Changes to a minibinder against a PadR-family transcription regulator

The target was the transcription regulator PadR N-terminal domain-containing protein from the TACK group.

Target sequence: MVEIVRSFLNTINTIIILWLLSVKPRHGYEIMKEIERLTGVSLNPGVVYPFLHRLEEEGFALSRRVKEKNKTRRCYFLTAEGKRLFNRLRSLFKKRLRVFAESLMYNSRSE

Starting binder, 73 residues: NFEKLLKKFEEAIRELAKQGKPEEALKFIIAMFEEFLFDPPDEITEEDAREFLRFLYRAFKIVLEELEKEEAQ

Here is the predicted structure of the unmutated complex.
Amino acid sequence: MVEIVRSFLNTINTIIILWLLSVKPRHGYEIMKEIERLTGVSLNPGVVYPFLHRLEEEGFALSRRVKEKNKTRRCYFLTAEGKRLFNRLRSLFKKRLRVFAESLMYNSRSE
Amino acid sequence: NFEKLLKKFEEAIRELAKQGKPEEALKFIIAMFEEFLFDPPDEITEEDAREFLRFLYRAFKIVLEELEKEEAQ
């Protein structure tokens, strides 16, 4: 049971990142700050940035370098394919929760 | 209001977990998630969505921590 609940938490983290990008384009540092604000946990940049890069490699996200005087920052946003991925992940998560809920209800009835 | 309602649900989940009833807490969380995400109101605000995601994460975290304590015995 511990592993299943931990897996749900990991999936929720992924859903949060995709949701943040679905609302508006965001700098990587904003994603990190919003994750901490929502979850109370600081995710490792070594986990979040490779995930963003993978989304970009697969065509689910794009990034733009924005030049501001002396600094260049990278801003991420979902592509149309990325928005479809987000909706599919939500649907798969719903299905997985339903199966798990049915397992819990079955055990209650047996008792 | 929605945020206050979710805070009351979080308190109920924490109490169930403290009583050693993590499976009952899980059933409650999943029922809340299915209700919200199977029939989401089309007009939910960005802030309501944010508060619901916060609730989901915290609720599962509370249960995970209790389950981990039981496993560590």

All structures and outcomes here were computed, and none was confirmed by experiment.

1. Changing the binder's phenylalanine 38 to aspartate and tyrosine 57 to threonine greatly impaired predicted binding relative to the starting design, the first incumbent. Phe38, on helix 2, had rested against target Lys94 and Arg98, while Tyr57, on helix 3, had covered target Leu9, Ile12 and Thr39. Threonine is probably too short to cover that largely nonpolar patch, but the variant could not be placed reliably, so neither change could be blamed alone.

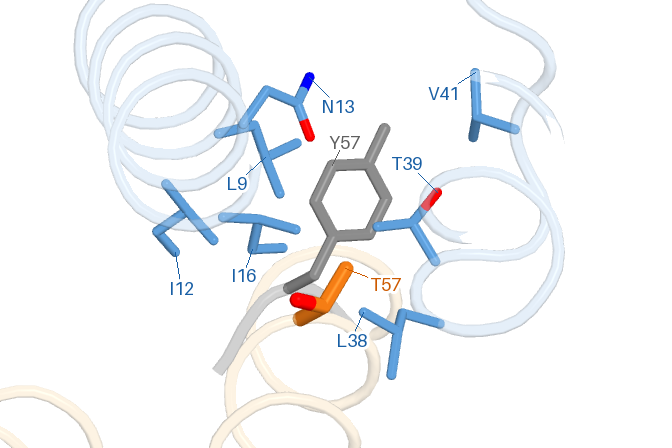
Tyrosine 57 to threonine near target Leu9, Ile12 and Thr39, with the old side chain gray, the new one orange and target residues blue. Dashes in these pictures mark polar contacts in a single prediction; only those that persist from model to model count as bonds in the text.

2. The variant with phenylalanine 60 to tyrosine and leucine 67 to lysine was predicted to bind far more weakly than the incumbent. Both positions lie on helix 3, where Phe60 had sat against target Phe8, Leu9 and Ile12, and Leu67 against target Met1. No dependable complex emerged. Putting a hydroxyl and a charge against such greasy surfaces may have cost more in lost hydration than it returned.

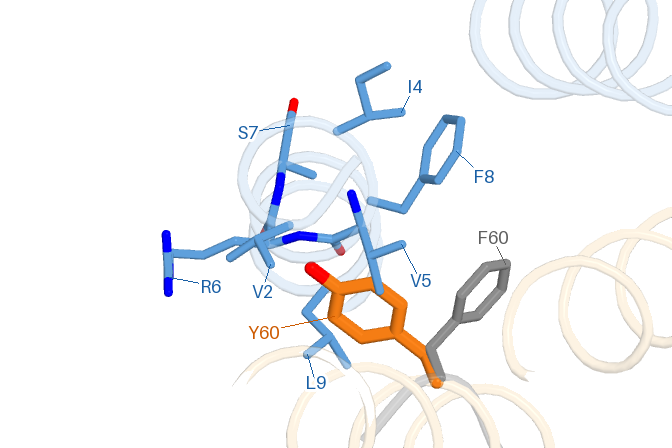
Phenylalanine 60 to tyrosine, superposed on the incumbent, near target Val5, Phe8 and Leu9.

3. With glutamate 23 to arginine, phenylalanine 33 to alanine and phenylalanine 38 to lysine, all on helix 2, much predicted affinity was gained. Arg23 kept the contact with target Met1. Ala33 only grazed target Leu97, where the ring had met Phe93, Lys94 and Leu97, and Lys38 merely brushed target Lys94. Meanwhile, binder Leu37 reached target Phe93, and binder Arg58 hydrogen-bonded to the backbone of target Leu38. Shedding the rings may have let the helices settle better, though no change was isolated. This variant became the incumbent.

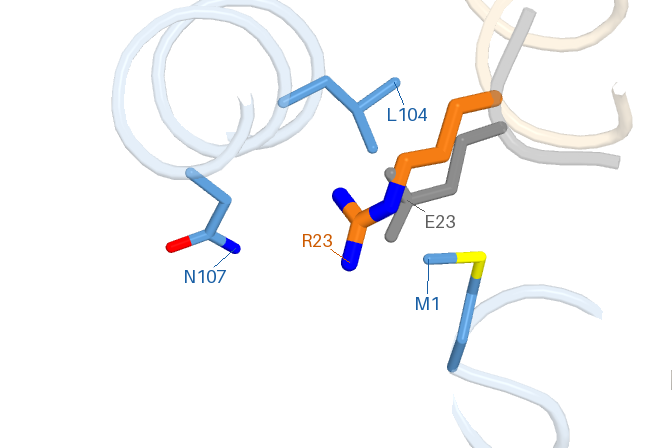
Glutamate 23 to arginine near target Met1, Leu104 and Asn107.

4. For leucine 37 to methionine and lysine 61 to serine, the model gave much poorer binding. On helix 2, Met37 kept target Lys94 and made a backbone hydrogen bond to it, but left target Phe93. On helix 3, Lys61 had lightly touched target Leu9 and Val41, whereas serine grazed only Leu9. Binder Tyr57 picked up target Asn13, but the Arg58 hydrogen bond disappeared, as did binder Glu34's salt bridge to target Arg98 and binder Leu56's contact with target Ile12. These scattered losses suggested a shift across the interface, and the incumbent stayed.

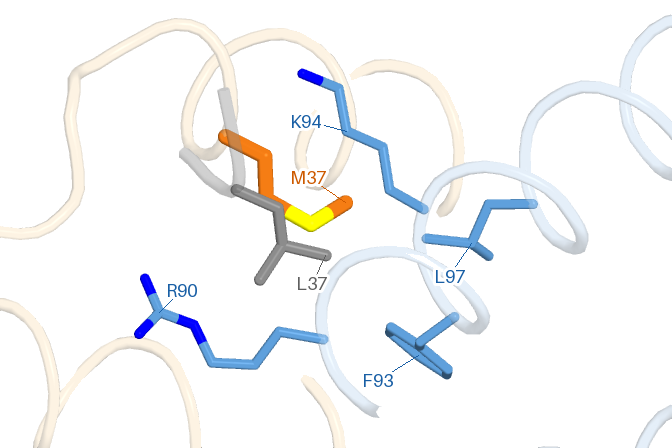
Leucine 37 to methionine near target Arg90, Phe93, Lys94 and Leu97.

5. Combining glutamate 34 to aspartate, leucine 56 to tyrosine and lysine 61 to serine gave a binder expected to hold far more weakly than the incumbent. Its position on the target was uncertain. Aspartate keeps the charge but may fall short of target Arg98, and tyrosine could crowd target Ile12, where Leu56 had fitted. Ser61 had now appeared in two poor variants, though never alone.

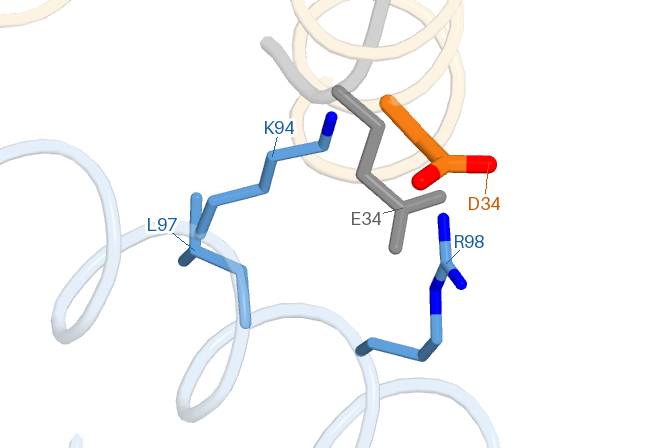
Glutamate 34 to aspartate, superposed on the incumbent, near target Lys94, Leu97 and Arg98.

6. After arginine 50 to aspartate, phenylalanine 60 to methionine and glutamate 68 to tryptophan, much predicted affinity was lost. All lie on helix 3. Arg50 had lain on target Trp19 and Leu38 and paired with target Glu34, while Glu68 had paired with target Arg6. Phe60 had been nestled among target Val5, Phe8, Leu9, Ile12 and Leu97. With no trustworthy pose, I could only infer that removing the ion pairs along with the central ring was too much.

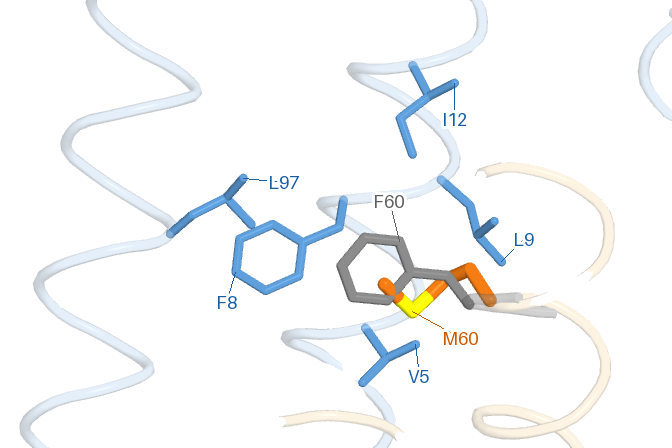
Phenylalanine 60 to methionine, superposed on the incumbent, among target Val5, Phe8, Leu9, Ile12 and Leu97.

7. Modelling glutamate 34 to tyrosine, leucine 64 to methionine and glutamate 71 to lysine gave severely impaired binding and no settled arrangement. Tyrosine cannot form a salt bridge to target Arg98. Leu64 had fitted against target Val2, Val5, Arg6 and Leu9, where a more flexible methionine might sit less well. Glu71, near the end of helix 3, had only skimmed target Val2.

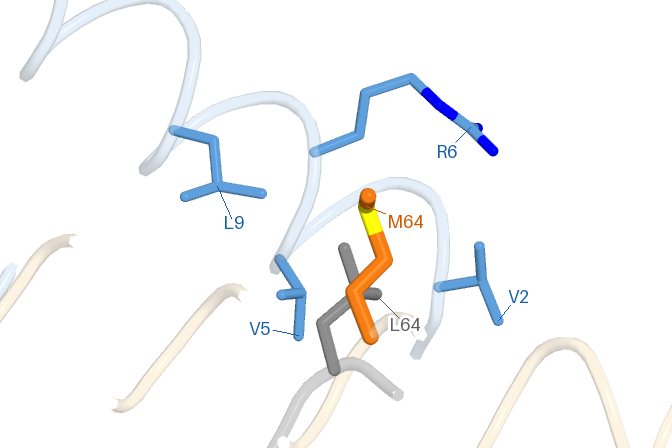
Leucine 64 to methionine near target Val2, Val5, Arg6 and Leu9.

8. The variant carrying phenylalanine 36 to tyrosine, arginine 54 to methionine and phenylalanine 60 to methionine was computed to bind much more weakly than the incumbent, and was not docked convincingly. Phe36 had been marginal, just reaching target Arg90. Arg54 had lain on target Leu38 and hydrogen-bonded to the backbone of target Arg37, despite their like charges. Methionine cannot donate that side-chain bond, and at position 60 it again lacked the ring's broad face.

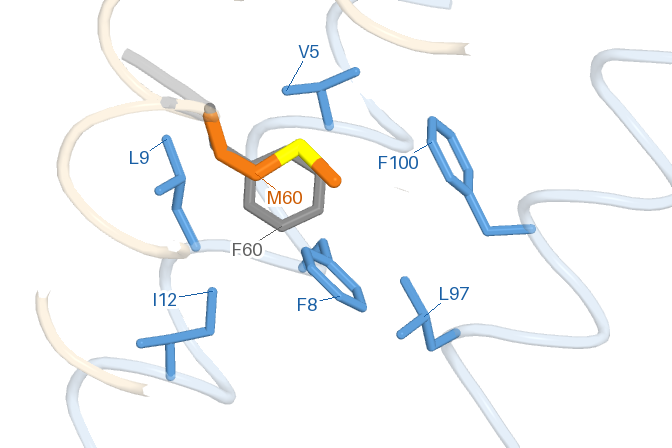
Phenylalanine 60 to methionine near target Phe8, Leu9, Ile12, Leu97 and Phe100.

9. As a result of arginine 23 to tyrosine, glutamate 46 to alanine and arginine 58 to lysine, predicted affinity fell steeply. Arg23 had touched target Met1, and Glu46, early in helix 3, had lain along target Trp19 and Val23. Alanine would cover less of that surface, and lysine may not reproduce arginine's bond to the backbone of target Leu38. The pose was too uncertain to check either idea.

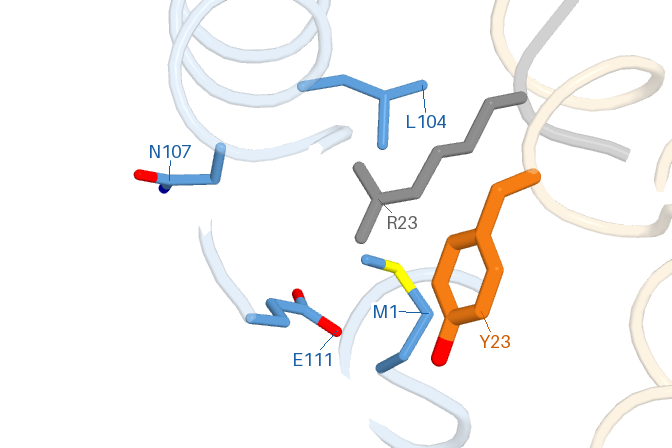
Arginine 23 to tyrosine near target Met1, Leu104, Asn107 and Glu111.

10. The prediction for glutamate 34 to tyrosine, leucine 37 to tyrosine and leucine 53 to phenylalanine was greatly weakened binding. Yet the rings found partners: Tyr37 added target Leu97 to Phe93 and Lys94, and Phe53 added target Ile15 to Ile16 and Trp19. Tyr34 still lay on target Arg98, but without the salt bridge, and binder Pro41 left target Arg90. The extra packing evidently did not compensate, perhaps because the ion pair mattered more or the rings fitted under strain.

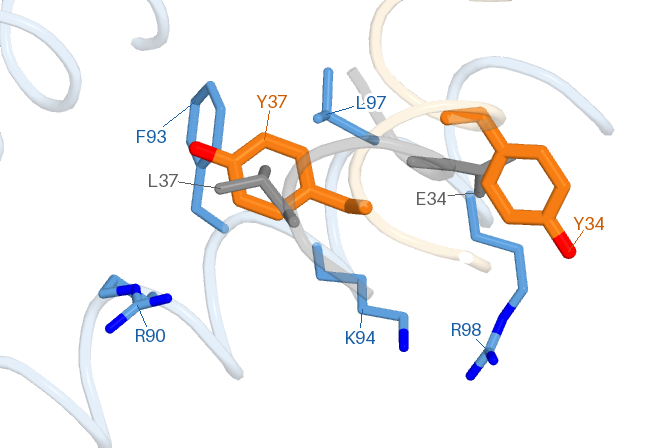
Leucine 37 to tyrosine and glutamate 34 to tyrosine near target Phe93, Lys94, Leu97 and Arg98.

11. With leucine 37 to methionine and proline 40 to histidine, the binder was predicted to bind more strongly than the incumbent, and replaced it. Met37 again kept target Lys94 and gave up Phe93, which binder Leu56 now contacted. Binder Arg50 also lost its unfavorable proximity to target Arg37. Position 40, in the loop after helix 2, made no lasting target contact before or after, so any effect was presumably indirect. Since Met37 also appeared in variant 4, the difference between those outcomes apparently lay in its companion changes.

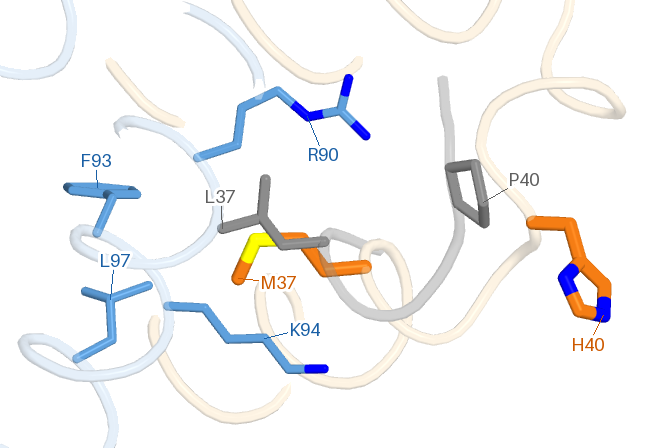
Leucine 37 to methionine and proline 40 to histidine, with target Arg90, Phe93, Lys94 and Leu97.

12. With isoleucine 30 to valine and arginine 50 to glutamate, predicted affinity was essentially neither gained nor lost. Val30, on helix 2, retained target Leu97, Phe100 and Ala101. Glu50 still lay on target Trp19 and Leu38, but formed a salt bridge with target Arg37 in place of target Glu34. Having both charges nearby probably let this site accept either sign on a long side chain. Neither change was carried forward.

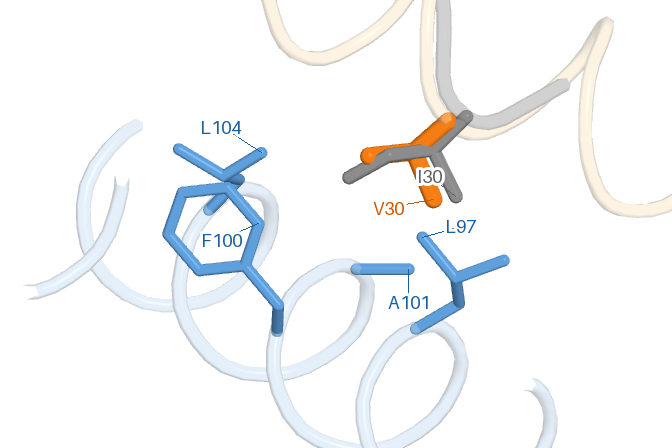
Isoleucine 30 to valine near target Leu97, Phe100, Ala101 and Leu104.

13. The model returned poorer binding for lysine 4 to glutamate, methionine 32 to valine and tyrosine 57 to serine. Positions 4 and 32, on helices 1 and 2, had no consistent target contact in either form. Ser57 kept target Thr39 but lost Leu9 and Ile12, and binder Phe60 slipped off target Val5 and Leu9. The missing tyrosine ring was the likeliest cause, although effects on the binder's fold could not be excluded.

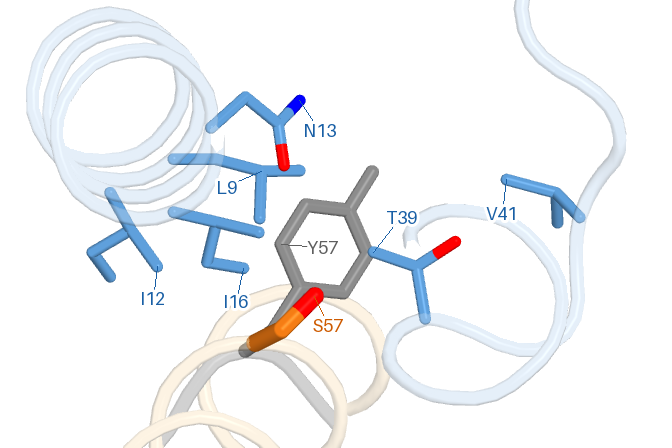
Tyrosine 57 to serine near target Leu9, Ile12 and Thr39.

14. The variant with alanine 33 to leucine, leucine 56 to methionine and arginine 58 to asparagine was expected to bind far more weakly than the incumbent. Leu33 sat more firmly on target Leu97, but Met56 only brushed target Ile12 and Phe93, and the shorter Asn58 lost the bond to the backbone of target Leu38. Binder Arg50 and Arg54 both came close to the like-charged target Arg37. Looser packing and repulsion plausibly outweighed the local gain.

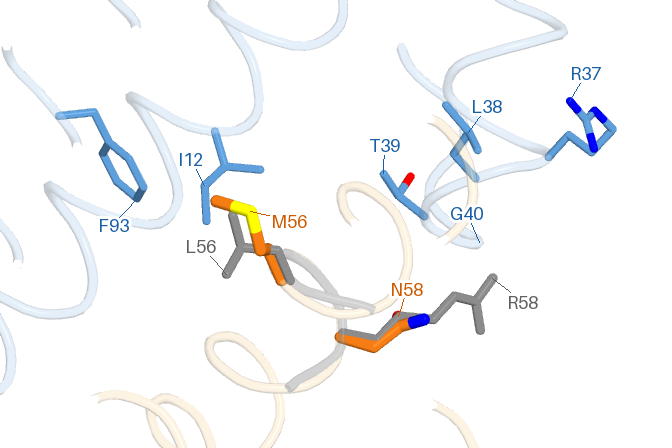
Arginine 58 to asparagine and leucine 56 to methionine near target Ile12, Leu38, Thr39 and Phe93.

15. Leucine 64 to phenylalanine and glutamate 68 to tyrosine together caused a large loss of predicted affinity, leaving no credible pose. A ring may have been too bulky for Leu64's place against target Val2, Val5, Arg6 and Leu9. One turn along the helix, tyrosine removed the charge that had paired with target Arg6.

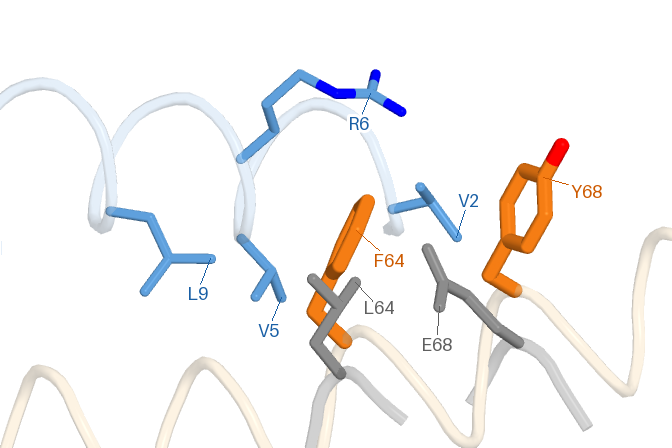
Leucine 64 to phenylalanine and glutamate 68 to tyrosine near target Val2, Val5, Arg6 and Leu9.

16. For proline 41 to lysine and tyrosine 57 to leucine, computed binding was badly impaired and the placement unreliable. Pro41, in the loop, had just touched target Arg90, which lysine might repel, and losing proline could also loosen the loop. Leucine preserved hydrophobicity at position 57, but perhaps not the reach needed to span target Leu9, Ile12 and Thr39.

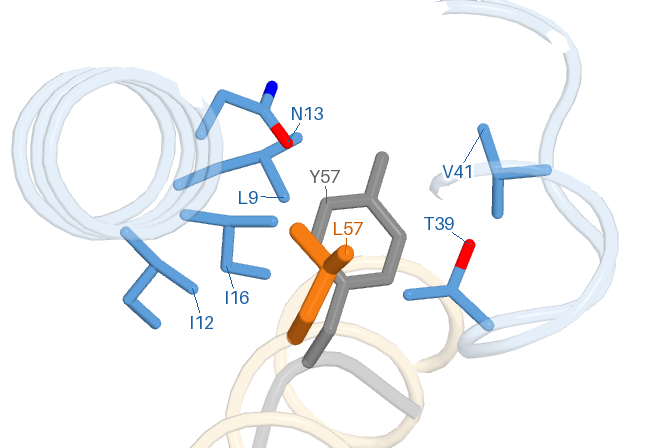
Tyrosine 57 to leucine near target Leu9, Ile12 and Thr39.

17. Introducing phenylalanine 60 to tryptophan, leucine 64 to isoleucine and leucine 67 to glutamine gave a binder predicted to be much weaker than the incumbent. No well-defined complex was found. Tryptophan may overfill the Phe60 site, isoleucine branches closer to the backbone than leucine does, and glutamine is a polar replacement against target Met1 and Val2. Any of these could have disturbed this nonpolar stretch of helix 3.

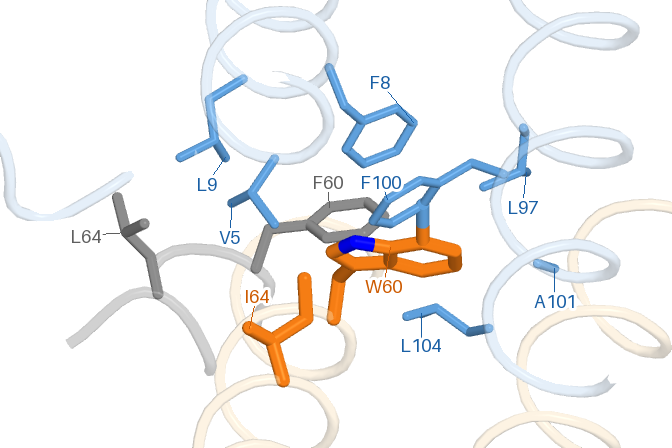
Phenylalanine 60 to tryptophan and leucine 64 to isoleucine near target Val5, Phe8, Leu9 and Leu97.

18. Following tyrosine 57 to arginine, arginine 58 to methionine and glutamate 68 to glutamine, predicted affinity dropped sharply, and the pose was again doubtful. Arg57 would bring charge to target Leu9 and Ile12, Met58 could not donate the side-chain bond to the backbone of target Leu38, and Gln68 could not form an ion pair with target Arg6. Their separate costs remained unknown.

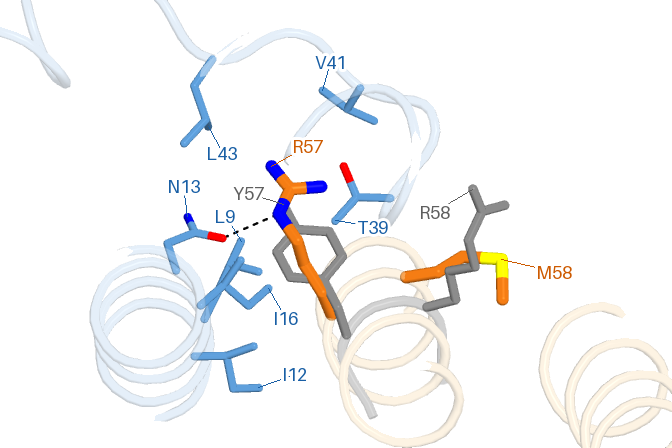
Tyrosine 57 to arginine and arginine 58 to methionine near target Leu9, Ile12, Thr39 and Val41.

The best design was variant 11, which combined Arg23, Ala33 and Lys38 from variant 3 with Met37 and His40. It was predicted to bind far better than the starting design, through a confidently modelled interface in which Arg23 also hydrogen-bonded to the backbone of target Leu104.

Final sequence: NFEKLLKKFEEAIRELAKQGKPREALKFIIAMAEEFMKDHPDEITEEDAREFLRFLYRAFKIVLEELEKEEAQ

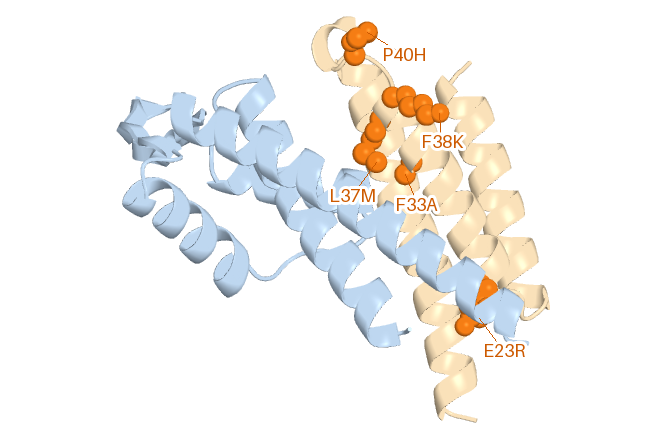
The final complex, with the target pale blue, the binder pale orange and side chains that differ from the start as orange spheres.

Although every variant combined changes, the predictions favored a well-fitted hydrophobic face on helix 3. This meant Leu53 on target Ile16 and Trp19, Leu56 on target Ile12 and Phe93, and aromatic Tyr57 and Phe60 over target Leu9 and Ile12, with Leu64 and Leu67 continuing toward the target's N terminus. On helix 2, Leu26 and an aliphatic residue at 30 covered the surface around target Phe100, while the bulky rings at 33 and 38 were dispensable.

Around this core, the predictions favored glutamates at binder positions 34 and 68 for target Arg98 and Arg6, and arginines at 54 and 58 for the backbone of target Arg37 and Leu38. A long side chain of either charge appeared acceptable at 50, and lysine was the safer choice at 61. They disfavored variants that gave up those salt bridges or backbone bonds, replaced Tyr57, or altered the size, branching or polarity of Phe60 and Leu64, even conservatively.